A nanobody against a bacterial bAvd-like protein

The surface this nanobody covers is largely helical, a patch where nonpolar side chains lie beside charged and polar ones. It belongs to a bacterial bAvd-like domain-containing protein, of which our sequence may be a single domain. All structures and binding outcomes here are computed, not measured.

The target: MFYENMPLYLLLIEILKIEYTYIHNVQKEYKYSLGDEVICLTWNIIDLFIEAQTTNANTGEKKKIVTTIAQKLECLKLRIRFLTELKQLSLHQTTHINELVVGIGKMIGSWQKNV

The starting nanobody: QVQLVESGGGLVQAGGSLRLSCAVSGRISSDSTFGWFRQAPGKEREFVATIFWDVPLSLYADSVKGRFTISRDTAKNMVFLQMNSLKIEDTALYYCAVLEDLSKNMELRPDEYDYWGQGTQVTVSS

This is the structural model for those sequences.
């Protein structure tokens, strides 16, 4: 698949792996709610990214998909922030995830402007 | 306008290490990404590694993962490539490049990059 070499795809897969690693140690009280939501949002973004690669840009449908991706990224950022505030992620873990979120956000934002 | 000057190339034995530097002059956007590419004789220019300017997030070609590390120093306007466990097949002319606008094709291809250095030769001997 040509998109598997795209930087956005590679970053999305990387953040997904990091999330599984870090969520593993979240307290049970939050793991199966807030933790699962983080992972699920990331999978949803990946699925929408794949859908966008097979969607015709001339119909406006691709723009709607990319807008949805941007919205879900904001939802993901909020949940990561809450895990940090609930002391379920260390400062190092939060910094690591947020660096990925910044790179992903820059790419999605640029994509959204040009689709 | 950005200018890129590579240095640090040379002759090194297989298994050895070498550090390439890329001096960046001109205006650097926070949205810029920098990359290292290489071209062996008779081959096309190929992607090696890339890094975002304002966050230390990087990507690597499979052939160099675990051996090469890209980094940058935003205070000194420098980009680096630390090359460890060098192999004969790493022999190539190494180029630094910058992509200023991520809205272009997002496929790490040489023709997507805006400005290029002149290159620095790396030769790995047995």
């Amino acid at each position: 698949m040509f998109y598997e070499n795209m930087p956005l795809y590679l970053l999305l897969i990387e953040i997904l792996k990091i999330e599984y690693t870090y969520i593993h140690n979240v307290q049970k009280e939050y793991k199966y709610s807030l933790g699962d939501e983080v992972i699920c949002l990331t999978w949803n973004i990946i699925d929408l990214f794949i859908e966008a690669q097979t969607t015709n840009a001339n119909t406006g449908e691709k723009k709607k998909i990319v807008t949805t991706i941007a919205q879900k990224l904001e939802c993901l950022k909020l949940r990561i922030r809450f895990l940090t505030e609930l002391k379920q992620l260390s400062l190092h873990q939060t910094t690591h995830i947020n660096e990925l979120v910044v790179g992903i956000g820059k790419m999605i934002g640029s994509w959204q402007k040009n689709v | 306008q950005v200018q890129l000057v590579e240095s640090g190339g040379g002759l090194v034995q297989a298994g050895g290490s070498l550090r390439l530097s890329c001096a960046v002059s001109g205006r650097i956007s926070s949205d810029s990404t920098f990359g290292w590419f290489r071209q062996a004789p008779g081959k096309e220019r190929e992607f090696v590694a890339t890094i975002f300017w304002d966050v230390p997030l990087s990507l690597y070609a499979d052939s160099v993962k675990g051996r090469f590390t890209i980094s940058r120093d935003t205070a000194k306007n420098m980009v680096f490539l630390q090359m460890n466990s060098l192999k004969i097949e790493d022999t190539a002319l190494y180029y630094c490049a910058v992509l200023e606008d991520l809205s272009k094709n997002m496929e790490l291809r040489p023709d997507e990059y805006d400005y290029w250095g002149q290159g620095t030769q790396v030769t790995v001997s047995s």

Numbering runs sequentially along each chain, without an antibody scheme, and substitutions always belong to the binder. At the start, the binder's Asp31 in CDR1 and Asp54 in CDR2 form salt bridges with the target's Lys106. CDR2 also covers a nonpolar patch around target Leu11, while CDR3 reaches target Met6 and Ser110. This design is our first running best.

Where does P110A stand against the running best in predicted binding? About level. Neither proline nor alanine at this CDR3 position makes lasting contact with the target, and we keep the starting design.

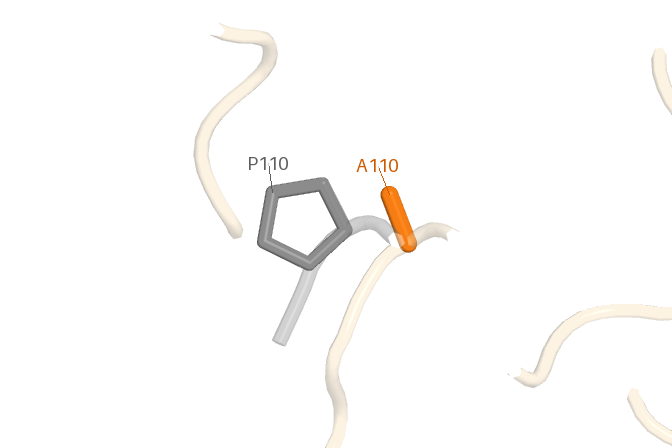
P110A has no target residue near enough to draw; close-ups show old side chains in gray, new ones in orange and target residues in blue. These views use one predicted model apiece and draw its polar contacts as dashes; the text counts only contacts that most of the models share.

Would a variant with L57V, L59W and K104Y outcompete the running best? Yes, it is predicted to. In CDR2, Val57 keeps leucine's contacts with target Leu11 and Leu100. Trp59 still meets target Pro7 and Leu10, trades Leu11 for Met107 in this model, and hydrogen bonds to the Pro7 backbone, which leucine's side chain cannot do. In CDR3, Lys104 had no stable partner, whereas Tyr104 lies against target Met6 and Trp111 and makes a backbone hydrogen bond with Ser110.

The pose shifts, and binder Ser103 loses its hydrogen bond to target Asn114. The aromatic rings plausibly cover more nonpolar surface, but no single substitution can take the credit. All three are carried forward.

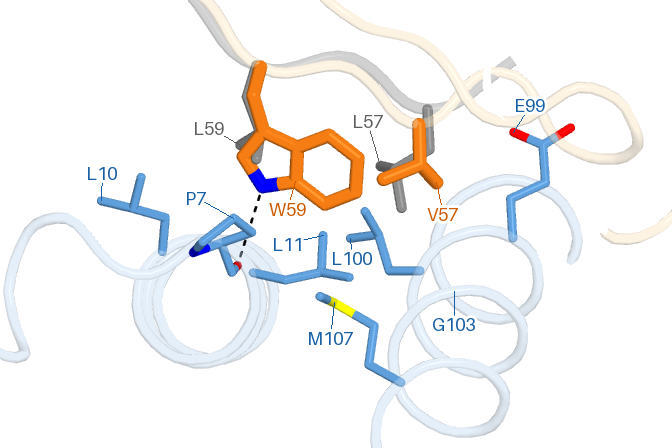
L59W and L57V with target Pro7, Leu10, Leu11, Leu100 and Met107.

With L102V, would the binder be expected to hold on more firmly? Yes, more firmly. Valine in this CDR3 position keeps leucine's contact with target Lys106 and its backbone hydrogen bond to Ser110, but gives up Met107. The contacts do not explain the gain, though a compact side chain may fit more easily. This becomes the running best.

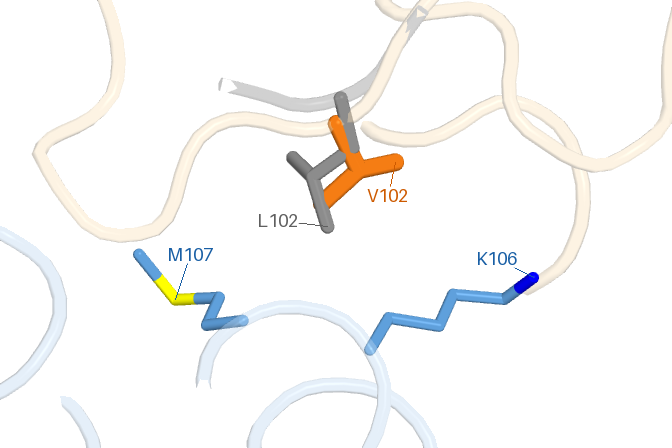
L102V beside target Lys106 and Met107.

How does D31W with V102N compare in predicted binding? It falls far behind. No reliable binding pose emerges, so we have no new contacts to read. Tryptophan cannot keep Asp31's salt bridge to target Lys106, and asparagine puts a polar amide where valine met that same lysine. Either could be costly.

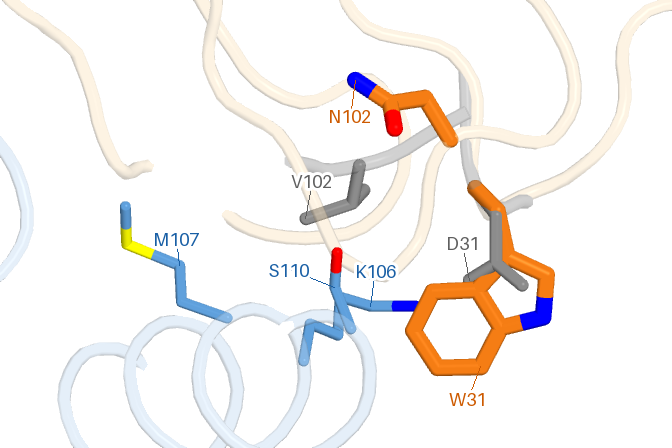
D31W and V102N, laid onto the earlier pose, with target Lys106, Met107 and Ser110.

Would P110A, made in the present background, outcompete the running best? No, it is predicted to lose. Again neither residue engages the target, so contacts offer no explanation. Proline's constraint on the backbone may matter more in the altered CDR3.

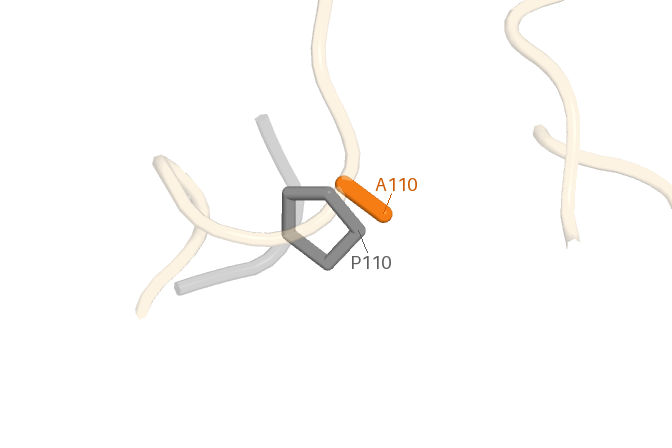
P110A, with no target residue close enough to show.

Would F52Y and V102Y give a firmer predicted hold? No, a far weaker one, and the binder cannot be placed with confidence. Phe52 in CDR2 had rested against target Gly103 and Met107, and binder Val102 against Lys106. An added hydroxyl at the first site or a large ring at the second may crowd the target's helix.

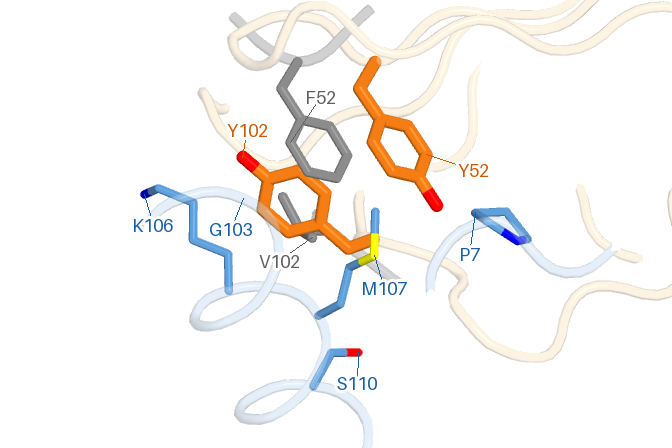
V102Y and F52Y with target Gly103, Lys106, Met107 and Ser110.

Where does the prediction place L99G? Behind the running best. Neither residue at this CDR3 position holds a contact with the target, yet binder Asp54 and Val102 stop packing against target Lys106, and Trp59 leaves target Leu10. The leucine probably supports the loops from within, which flexible glycine would do poorly.

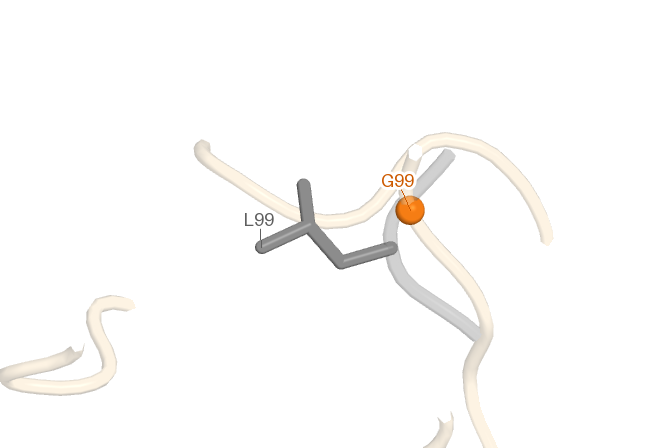
L99G, with no target residue within drawing distance.

Would Y104K with N105D outcompete the running best? No, it is expected to lose heavily. Tyr104 lay against target Met107 and Trp111 and bonded through its backbone to Ser110, while lysine only grazes Trp111. Asp105, like the asparagine before it, makes only faint contact with target Met6. Losing the ring seems the likelier cause, although the new negative charge may contribute.

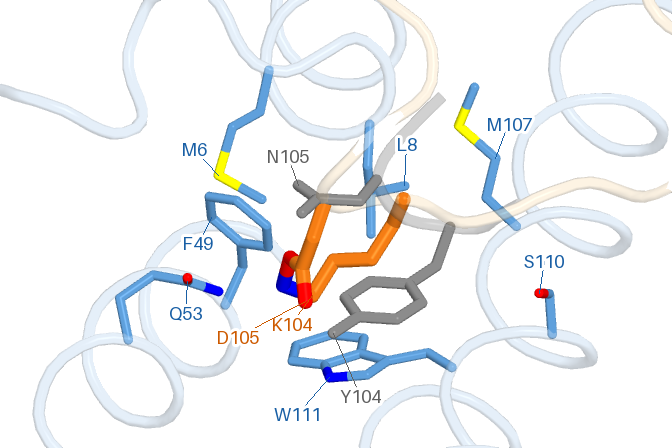
Y104K and N105D with target Met6, Met107, Ser110 and Trp111.

With D31W and S103T, would the modelled grip be firmer? No, less firm. The pose shifts, and Trp31 spreads over target Leu11, Glu99, Leu100, Val102 and Gly103, hydrogen bonding to the Glu99 backbone. Thr103, like serine, only brushes target Met107 and Ser110. But binder Asp31 and Asp54 no longer pair with target Lys106, and Phe52 leaves target Gly103. Binder Asp101 picks up the lysine, yet the new contacts apparently do not repay the old ones.

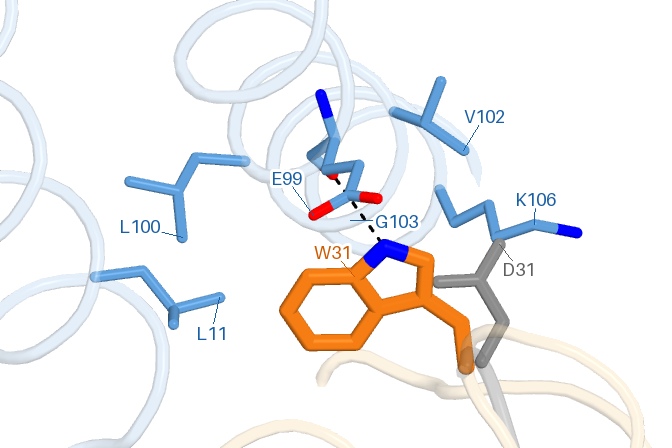
D31W, with the old binder laid onto the new pose, among target Leu11, Glu99, Leu100, Val102, Gly103 and Lys106.

How does S30R stand in predicted binding? Behind the running best. Serine and arginine at this CDR1 position both just skim target Lys106, so the contacts say little. A positive charge beside that lysine may be unwelcome.

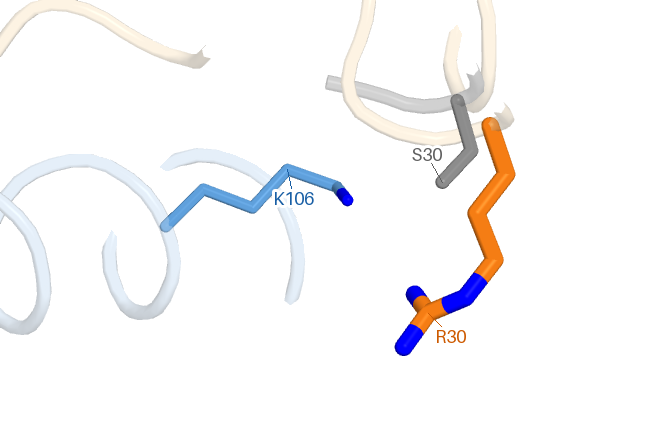
S30R beside target Lys106.

Would F52E, V57I and W59F together outcompete the running best? No, they are predicted to lose by a wide margin. Ile57 keeps valine's contact with target Leu11. Phe59 covers the same target residues as tryptophan but cannot hydrogen bond to Pro7. Glu52 loses target Gly103 and scarcely reaches Met107. A charge on nonpolar surface and the missing hydrogen bond are both plausible costs, which small gains elsewhere do not offset.

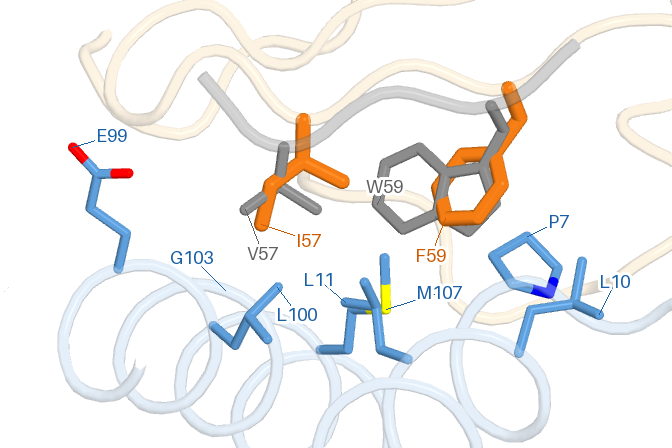
W59F and V57I with target Pro7, Leu10, Leu11, Leu100 and Met107.

Would D54P, W59Y and S103R tighten the predicted hold? No, it is far weaker, with no dependable pose. Proline removes Asp54's salt bridge to target Lys106, tyrosine lacks the ring nitrogen that bonded to Pro7, and arginine adds bulk and charge where serine lightly met Met107 and Ser110. We cannot divide the blame.

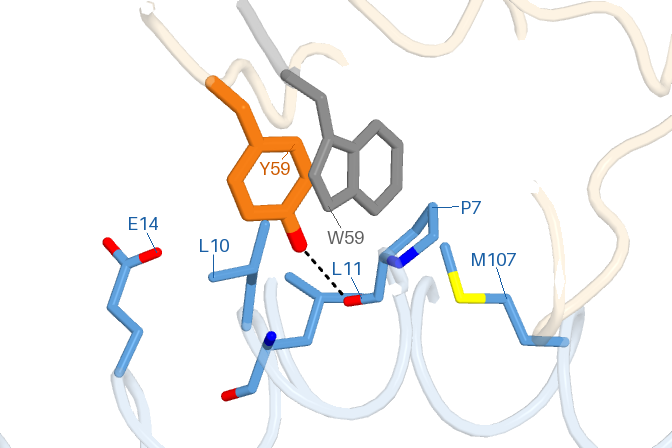
W59Y with target Pro7, Leu10, Leu11 and Met107.

Where does F52T with Y104A stand in predicted binding? Far behind, and its placement is uncertain. Both original rings touched target Met107, with Phe52 also covering Gly103 and Tyr104 covering Trp111. Small side chains would presumably leave that surface exposed.

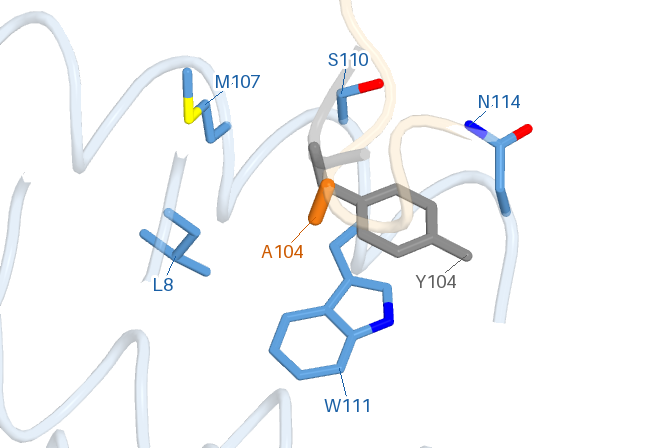
Y104A with target Met107, Ser110 and Trp111.

Would S30W, D31N and Y104D outcompete the running best? No, a heavy loss is predicted, without a trustworthy pose. Tryptophan adds bulk near target Lys106, asparagine removes the charge that paired with it, and aspartate replaces the ring against Met107 and Trp111. Any of these could contribute.

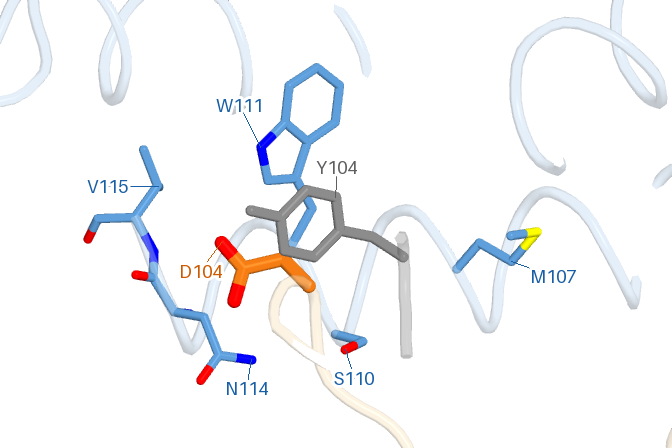
Y104D, laid onto the earlier pose, with target Met107, Ser110 and Trp111.

With V55H, would the binder be expected to hold more firmly? No, far less firmly. Val55 in CDR2 sat against target Val102, whereas histidine meets Gly103 instead. Binder Tyr104 gains target Asn114, but Asp54, Pro56 and Trp59 lose packing against target Lys106, Glu99 and Leu10, respectively. The larger, more polar ring seems to unseat CDR2.

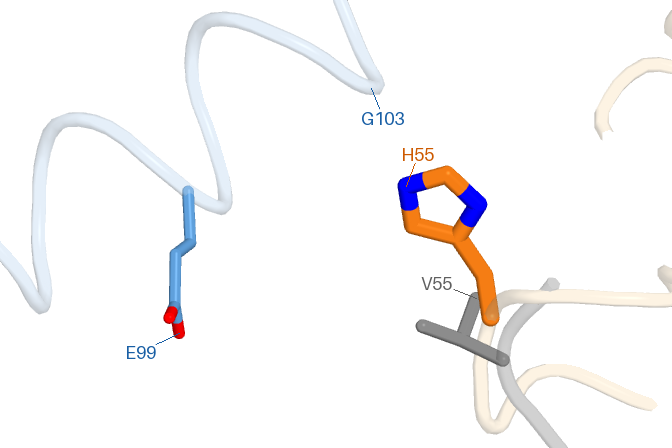
V55H, with the old binder laid onto the new pose, beside target Glu99 and Gly103.

How does F52S with S103R compare in predicted binding? It lies far behind, with no convincing pose. Serine is probably too small to replace Phe52 over target Gly103 and Met107, while arginine may fit poorly near Met107 and Ser110. Their effects cannot be separated here.

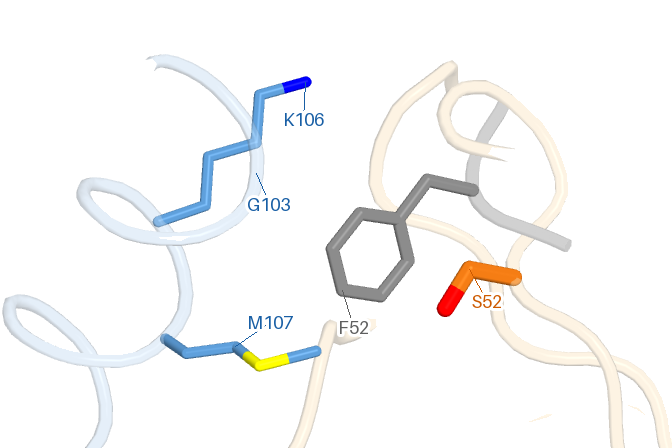
F52S with target Gly103, Lys106 and Met107.

Would S103H with E107L outcompete the running best? Yes, it is predicted to. His103, like serine, only brushes target Met107 and Ser110. In CDR3, Glu107 had no regular partner, but Leu107 settles against target Pro7, and binder Asn105 now rests against target Met6. The added nonpolar contact is an appealing explanation, though neither substitution is tested alone. Both are kept.

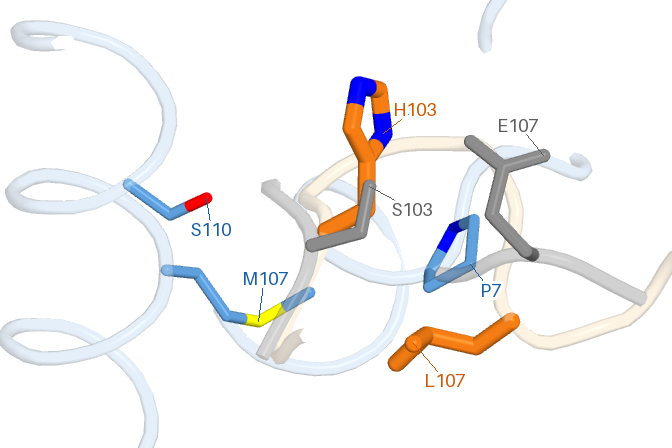
S103H and E107L with target Pro7, Met107 and Ser110.

That variant is the overall best, carrying L57V, L59W, L102V, S103H, K104Y and E107L. It is predicted to bind far better than the start, and its interface is modelled with confidence.

The final nanobody: QVQLVESGGGLVQAGGSLRLSCAVSGRISSDSTFGWFRQAPGKEREFVATIFWDVPVSWYADSVKGRFTISRDTAKNMVFLQMNSLKIEDTALYYCAVLEDVHYNMLLRPDEYDYWGQGTQVTVSS

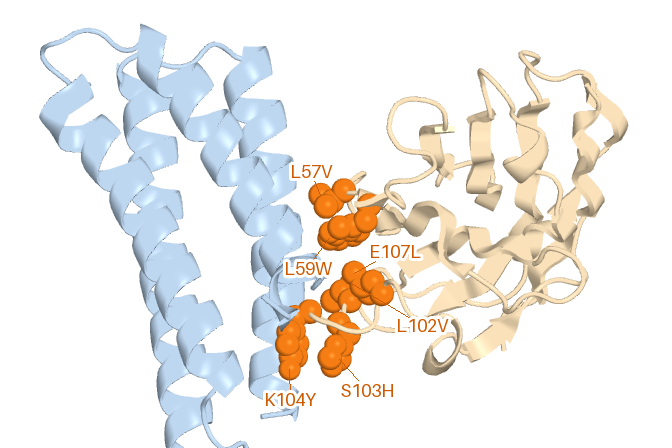
The final complex, with the target pale blue, the binder pale orange and side chains that differ from the start as orange spheres.

So what does this target want? The predictions favor aromatic cover around its Met107, supplied by three binder residues. Phe52 also lies over target Gly103. Trp59 spans target Pro7, Leu10 and Leu11 and hydrogen bonds to the Pro7 backbone. Tyr104 reaches target Met6, Leu8 and Trp111, with a backbone hydrogen bond to Leu8 in the final model. Every variant that replaces one of these rings fares far worse, though always alongside other substitutions.

The predictions also favor binder Asp31 and Asp54 paired with target Lys106, and compact valines at binder positions 55, 57 and 102. The binder's Leu107 and Leu108 add nonpolar cover at target Pro7, and its Asp101 hydrogen bonds to target Ser110. The models discourage a positive charge near target Lys106, histidine at binder position 55, and small or charged replacements for the rings. They also favor keeping binder Leu99 and Pro110, which appear to matter without holding the target themselves.